Improving a minibinder against an ATP synthase delta/epsilon subunit protein

The target is the ATP synthase F1 complex delta/epsilon subunit N-terminal domain-containing protein from unclassified Candidatus Saccharibacteria.

Target sequence: MSPDQTMQVKVFAPFKVYYEGPAKSLSGVNDTGPFDILAGHKNFMSLLKPGELAVTTPDHREIKLPIKRGVMHVKADKITVFLDV

Starting binder sequence: MKKYSKEEKKELIKNTKDSIKTLEEFLKIVEEGLDDDEDMEIGVTAEDLKKIIKRAKRMLKQVEKAN

This is the structural model for those sequences.
């Protein structure tokens, strides 16, 4: 796992795409508690719980979204997050 | 009830349809499991996804009825 590796992230809701692009990390809260995802993470699908979803871009900016519910799919360094808002 | 410009309405419909399509793909993964995703850990139920999809479809109908 390389700290310079990035993932491709899409975060969207029914009416809007909040972010689509590269990311170094994505963090949030699910049934197991707070989580962080970096490149090389195992494949999984999870419900997101209320809290803050944060995407860190390769240039070290953070995109922070307060969310209520969502679904996250992680596969092969591609993260798709649907927000049920 | 709400009014949207033609461009706003088209964008809302497109985004909502894309969302539903993505959610239905997730539902297929959960319901069928497996060969493509045998190492996929699934922490969401088909019932969870069906509820979310139903809500998104209601939102689509609302936008389609506007104007």
């Amino acid at each position: 796992m390389s700290p310079d590796q990035t993932m491709q992230v899409k975060v969207f809701a029914p009416f809007k795409v909040y972010y689509e692009g590269p990311a170094k990390s994505l963090s949030g809260v699910n049934d197991t508690g707070p989580f962080d995802i970096l490149a090389g993470h195992k494949n999984f699908m999870s419900l997101l719980k209320p809290g803050e979803l944060a995407v860190t871009t390769p240039d070290h900016r953070e995109i922070k979204l307060p969310i209520k519910r969502g679904v996250m799919h992680v596969k092969a360094d591609k993260i798709t997050v649907f927000l049920d808002v | 009830m709400k009014k949207y410009s033609k461009e706003e309405k088209k964008e809302l419909i497109k985004n909502t349809k894309d969302s539903i399509k993505t959610l239905e793909e997730f539902l297929k993964i959960v319901e069928e499991g497996l060969d493509d995703d045998e190492d996929m850990e699934i922490g969401v139920t088909a019932e969870d996804l069906k509820k979310i999809i139903k809500r998104a479809k209601r939102m689509l109908k609302q936008v389609e009825k506007a104007n």

All structures and outcomes here come from a prediction model rather than from measurement, so real binding may differ.

The first mutant combines L12Y in the binder's first helix with R55M in its second, and it scores below the starting design. Tyrosine rests against target F15, as leucine did. Binder R55 formed a salt bridge with target D84 while lying near the like-charged target R69. Methionine escapes that repulsion and touches target F82, but gives up the bridge, which may be the larger effect.

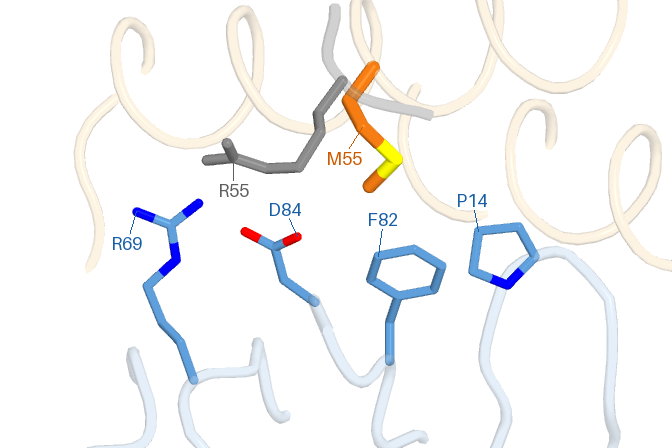
R55M is shown with target P14, R69, F82 and D84, with the old side chain in gray, the new one in orange and target residues in blue. Each close-up shows one of several predicted models, with close polar atoms joined by dashes; the text goes by what most predictions agree on, which may be fewer bonds.

With T22V in the first helix and R55Y in the second, predicted binding is weaker than for the starting design. Binder T22 touched target F12, whereas valine finds no lasting partner. Tyrosine reaches target P14 and V85 but has no charge to pair with target D84. Both mutants that lack this salt bridge fall back, suggesting that it is useful, although neither changes position 55 alone.

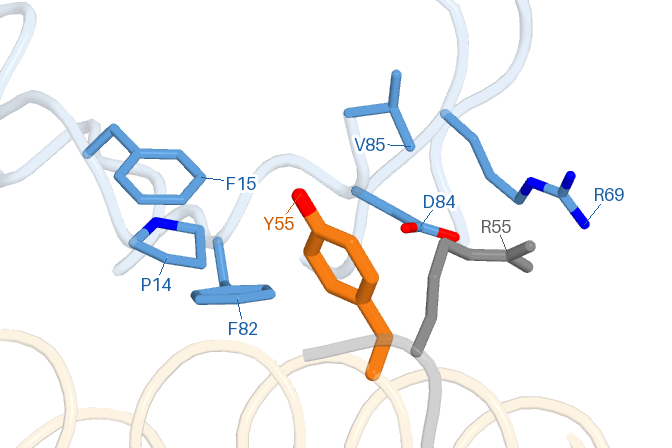
R55Y is shown among target P14, F15, R69, F82, D84 and V85.

M40I, in the loop before the binder's short strand, improves predicted binding and becomes the running best. Methionine stretched across target N43, F44, H73 and K75, while the shorter, branched isoleucine keeps only N43 and F44. Binder D35 now hydrogen bonds to target H73 and K75, and binder D36 forms a salt bridge with that lysine. The compact side chain probably leaves room for acidic residues, which suit this polar, basic patch better than methionine does.

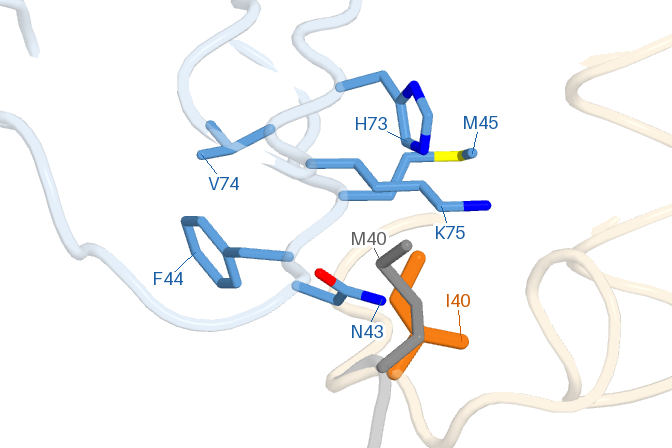
M40I appears beside target N43, F44, M45, H73 and K75.

D35Y, in the same loop, makes a poorer predicted binder than the running best. The aspartate held target H73 by a hydrogen bond, and target K75 by a salt bridge and a backbone hydrogen bond. Tyrosine settles against neither, and binder E38 and D39 also lose their hydrogen bonds to target N43. The small acidic side chain seems to anchor the whole loop.

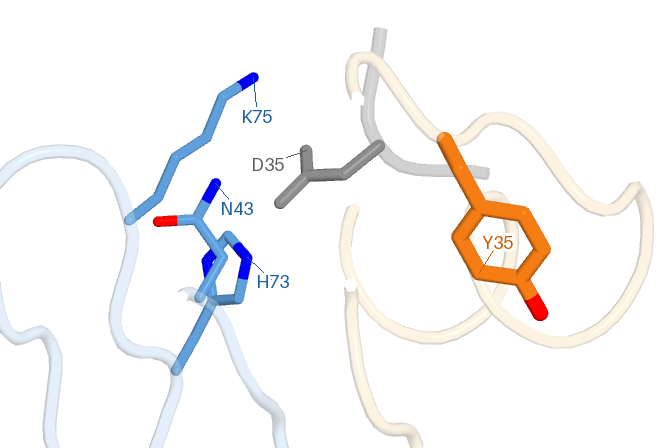
D35Y is drawn with target N43, H73 and K75.

M59L, in the second helix, leaves predicted binding essentially unchanged and is not kept. Methionine lay against target P14 and F15, while leucine reaches only the proline. The contact between this position and the phenylalanine ring appears to be worth little.

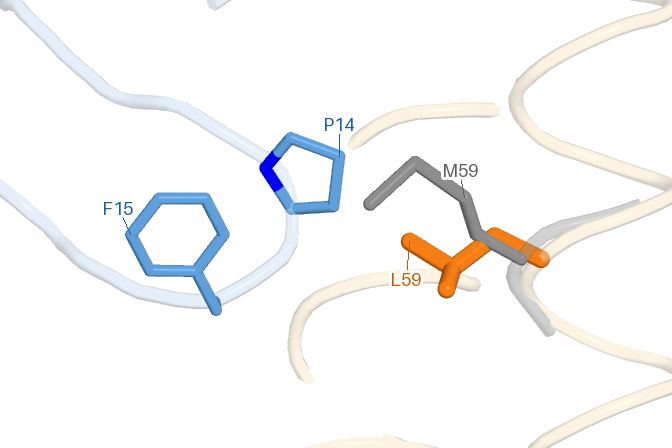
M59L is shown next to target P14 and F15.

The next mutant pairs I52F with M59K, both in the second helix, and scores above the running best, so both join M40I. Isoleucine touched target F82 and D84, and the broader phenylalanine ring also covers target L47, R69, G70 and V71. Lysine lays its aliphatic stem along target P14 and F15, much as methionine did, and adds a hydrogen bond to the backbone of V85, the target's last residue. The wider packing, the new polar contact or both could account for the gain.

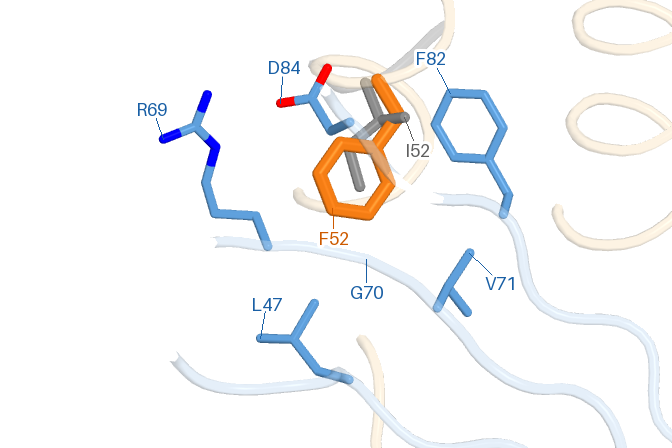
I52F is shown amid target L47, R69, G70, V71, F82 and D84.

Predicted binding is reduced when E38R in the loop is combined with L49A in the second helix.

Binder E38 donated no bulk to the hydrophobic surface but hydrogen bonded to target N43, which arginine only grazes. Binder L49 leaned on target V71, which alanine is too short to reach, and the backbone hydrogen bond between binder G43 and target L47 also disappears. Each substitution removes a contact, so the cost cannot be assigned to just one.

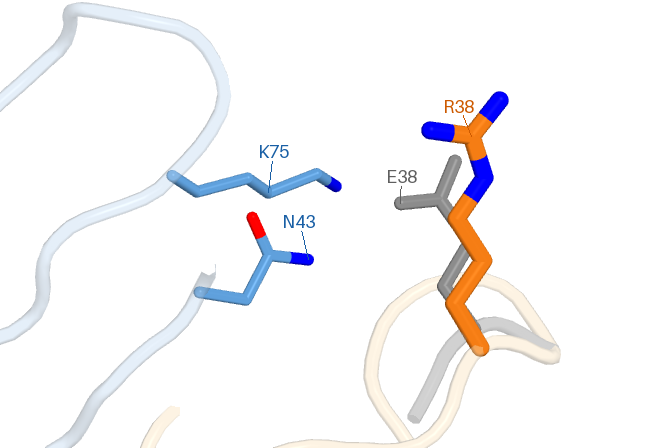
E38R is drawn near target N43 and K75.

I40L in the loop and K59R in the second helix together give weaker predicted binding. Their own contacts do not explain it: leucine still meets target N43 and F44, and arginine keeps those with target P14, F15 and V85. Elsewhere, binder D35 loses its hydrogen bonds to target H73 and K75. These arrived with M40I, so the exact shape of residue 40 may help to position the loop.

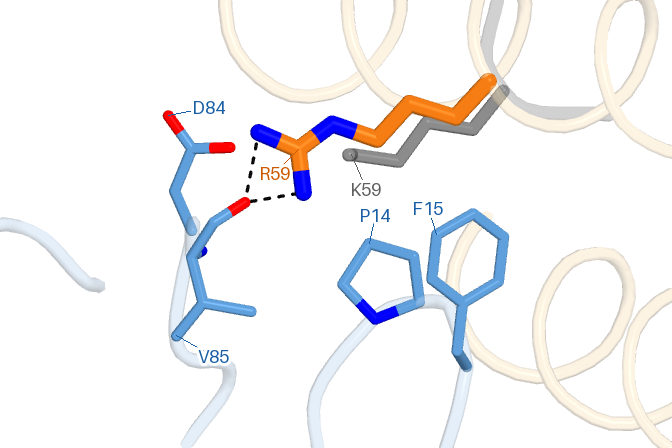
K59R is shown with target P14, F15, D84 and V85.

L23Y, in the first helix, scores far below the running best. Tyrosine touches target F82, as leucine did, but other contacts along the helix fail: binder S19 loses its hydrogen bond to target A13, binder T22 leaves target F12, and binder I29 leaves target H73. A larger, more polar side chain probably does not fit here without displacing the helix.

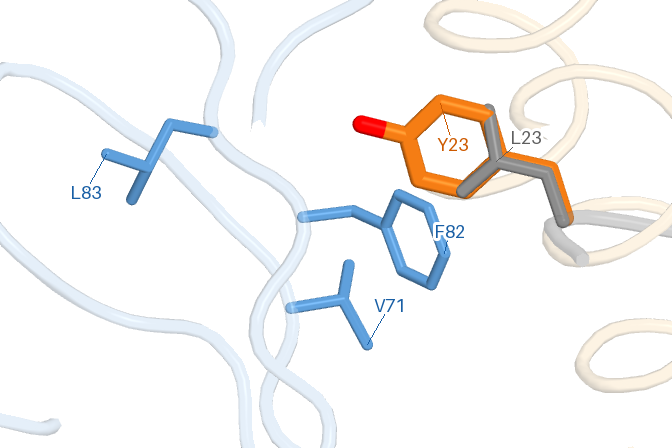
L23Y appears beside target V71, F82 and L83.

L23W also makes a much poorer predicted binder. Tryptophan reaches target V71 as well as F82, yet binder I29 and D35 part from target H73, and binder V30 from target M45. Extra contact at one position can be a bad trade if, as seems likely here, the bulk pushes its neighbors out of place.

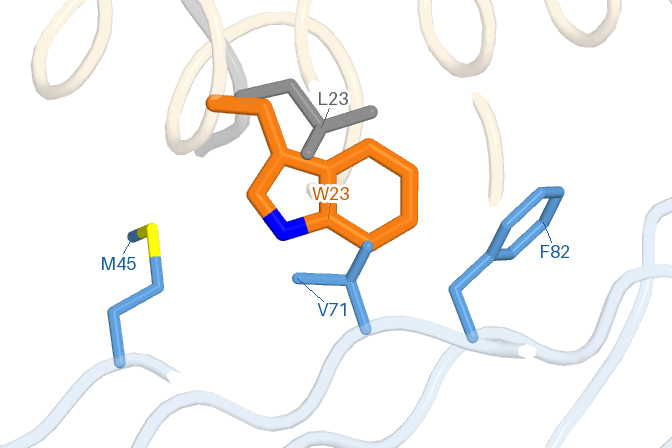
L23W is shown with target M45, V71 and F82, with the old binder laid onto the new pose.

When L12V and L23S are made together in the first helix, predicted binding is sharply reduced. Valine preserves the contact with target F15, but serine hardly reaches target F82, and the helix loses the same contacts with target A13, F12 and H73 as it did with L23Y. Position 23 is the likelier cause, though L12V is not tested alone. With both larger and smaller replacements faring badly, the site seems to need a hydrophobic residue of about leucine's size.

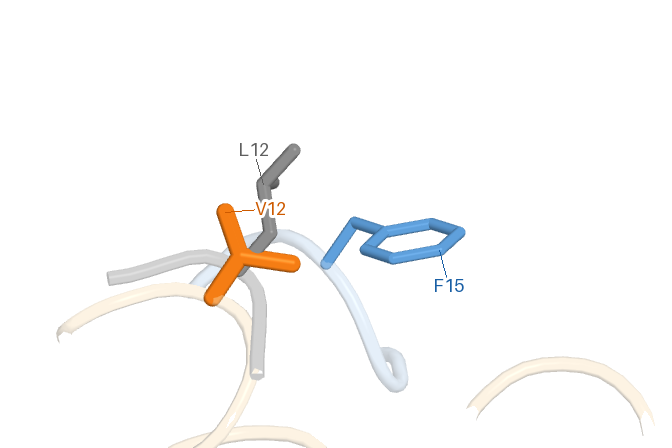
L12V is drawn against target F15.

L12Y on its own scores about level with the running best and is not carried forward. Either side chain lies against target F15, and binder N15 regains a hydrogen bond to that residue's backbone. This tolerance points to R55M as the cause of the first mutant's decline, although the surrounding design has changed since then.

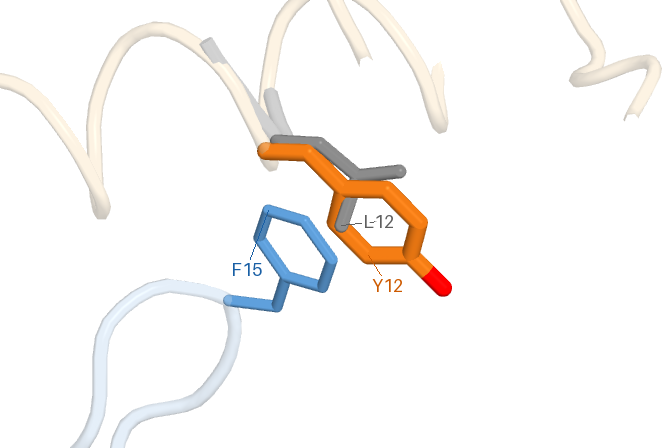
L12Y is shown next to target F15.

D48G, early in the second helix, makes no appreciable difference to predicted binding, and the aspartate stays. Glycine gives up the contact with target L47, and binder V44 loses touch with target V71. A charged side chain is a poor partner for leucine, so that contact may have offered little in the first place.

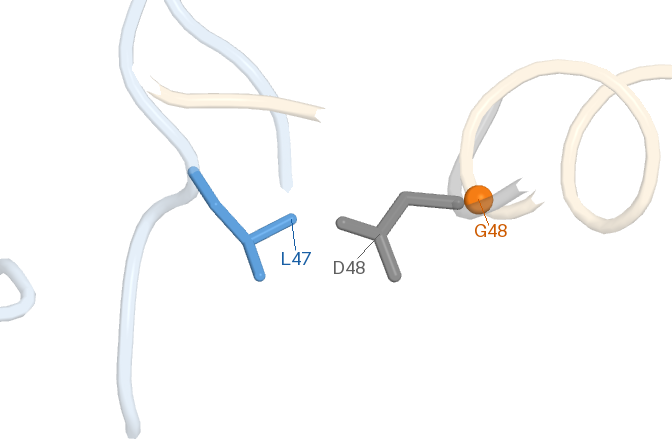
D48G appears beside target L47.

Combining D48E with F52M in the second helix leaves predicted binding about the same, so neither is kept. Glutamate touches target L47 just as aspartate did. Methionine loses the ring's contacts with target L47 and R69 but retains target G70, V71, F82 and D84, which may be the more important part of that patch.

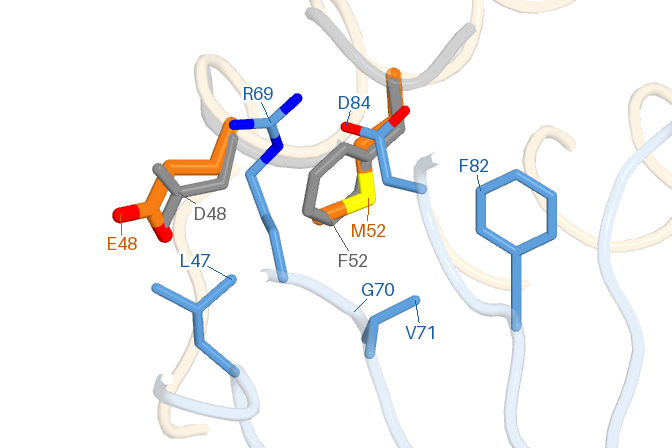
F52M and D48E are shown with target L47, R69, G70, V71, F82 and D84.

T16M with F26Y, both in the first helix, scores on a par with the running best, which stays in place. Methionine trades the hydrogen bonds that binder T16 made to the backbone of target P14 for nonpolar contact with both P14 and F15. Tyrosine keeps the ring against target M45, V71 and H73 and hydrogen bonds to target T80, while binder I29 and V30 lose contact with target H73 and M45, respectively. Gains and losses may cancel, or both substitutions may simply be tolerated.

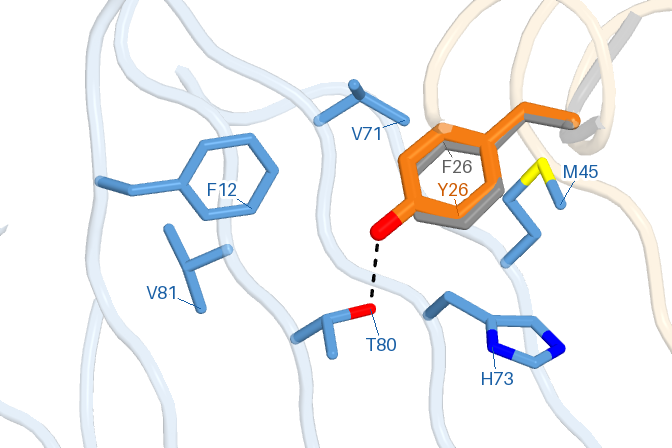
F26Y is drawn among target F12, M45, V71, H73 and T80.

With F52M alone, predicted binding is again effectively unchanged, and phenylalanine is retained. As before, methionine covers target G70, V71, F82 and D84 without reaching L47 or R69. An aromatic ring therefore seems unnecessary at position 52, where a long, flexible hydrophobic side chain serves about as well.

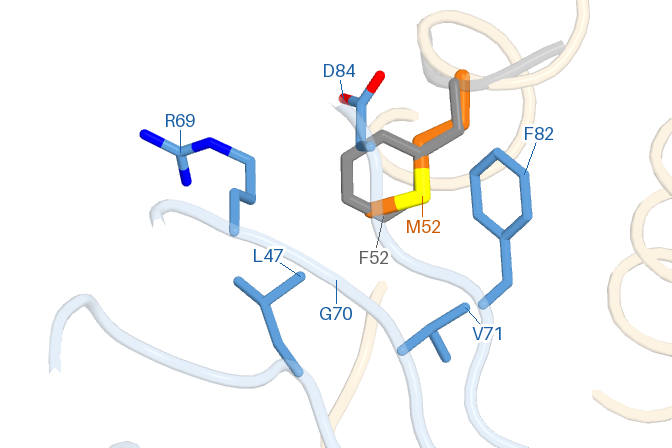
F52M is shown amid target L47, R69, G70, V71, F82 and D84.

T16I and S19V, a turn apart in the first helix, give stronger predicted binding and are both kept. Binder T16 and S19 hydrogen bonded to the backbone of target P14 and A13. Their nonpolar replacements give up those bonds, with isoleucine lying against target P14 and F15, and valine against target F12 and F82. Binder N15 now bonds to the backbone of target A13 and P14 instead, and binder D18 gains a salt bridge with target K10. The likely benefit is a more hydrophobic face against the target's rings without leaving its backbone unpaired, though neither substitution can be credited separately.

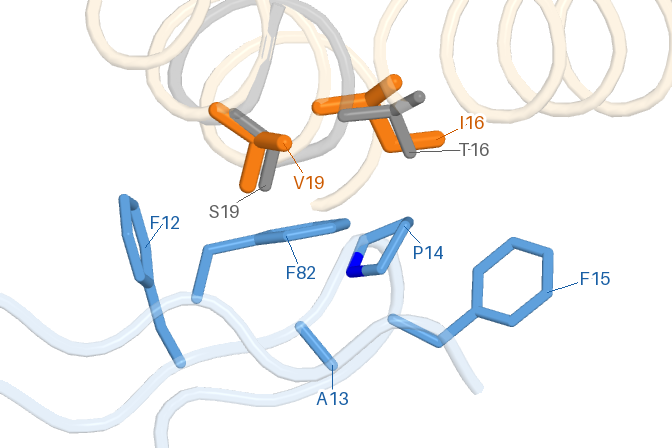
S19V and T16I are shown with target F12, A13, P14, F15 and F82.

The best design overall carries T16I, S19V, M40I, I52F and M59K. It is a far better predicted binder than the starting design, and its interface is modelled with confidence.

Final binder sequence: MKKYSKEEKKELIKNIKDVIKTLEEFLKIVEEGLDDDEDIEIGVTAEDLKKFIKRAKRKLKQVEKAN

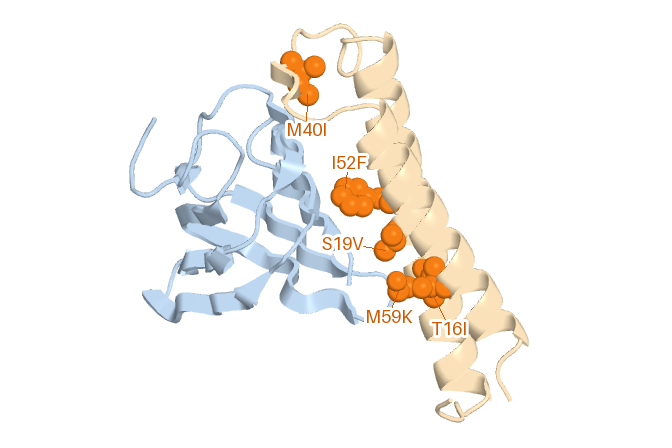
The whole final complex is shown with the target in pale blue, the binder in pale orange and the side chains that differ from the start as orange spheres.

The predictions favor a binder that covers the target's hydrophobic surface with closely fitting side chains. In the first helix, that means branched nonpolar residues at 16 and 19, tested as a pair, against target F12, P14, F15 and F82, and above all leucine at 23 against target F82. A ring at binder position 26 covers target M45, V71 and H73. In the second helix, they favor phenylalanine or methionine at 52 alongside lysine at 59, and probably L49 against target V71 and R55 paired with target D84.

Between the helices, binder E41 and G43 pair their backbone with target N43, M45 and L47, and the predictions favor isoleucine at 40 with aspartate at 35 facing target H73 and K75. Binder positions 12 and 48 look permissive. The changes to avoid are a bulky aromatic or small polar residue at 23, tyrosine at 35 and, less certainly, any that remove the salt bridge at 55 or loosen the loop's hydrogen bonds.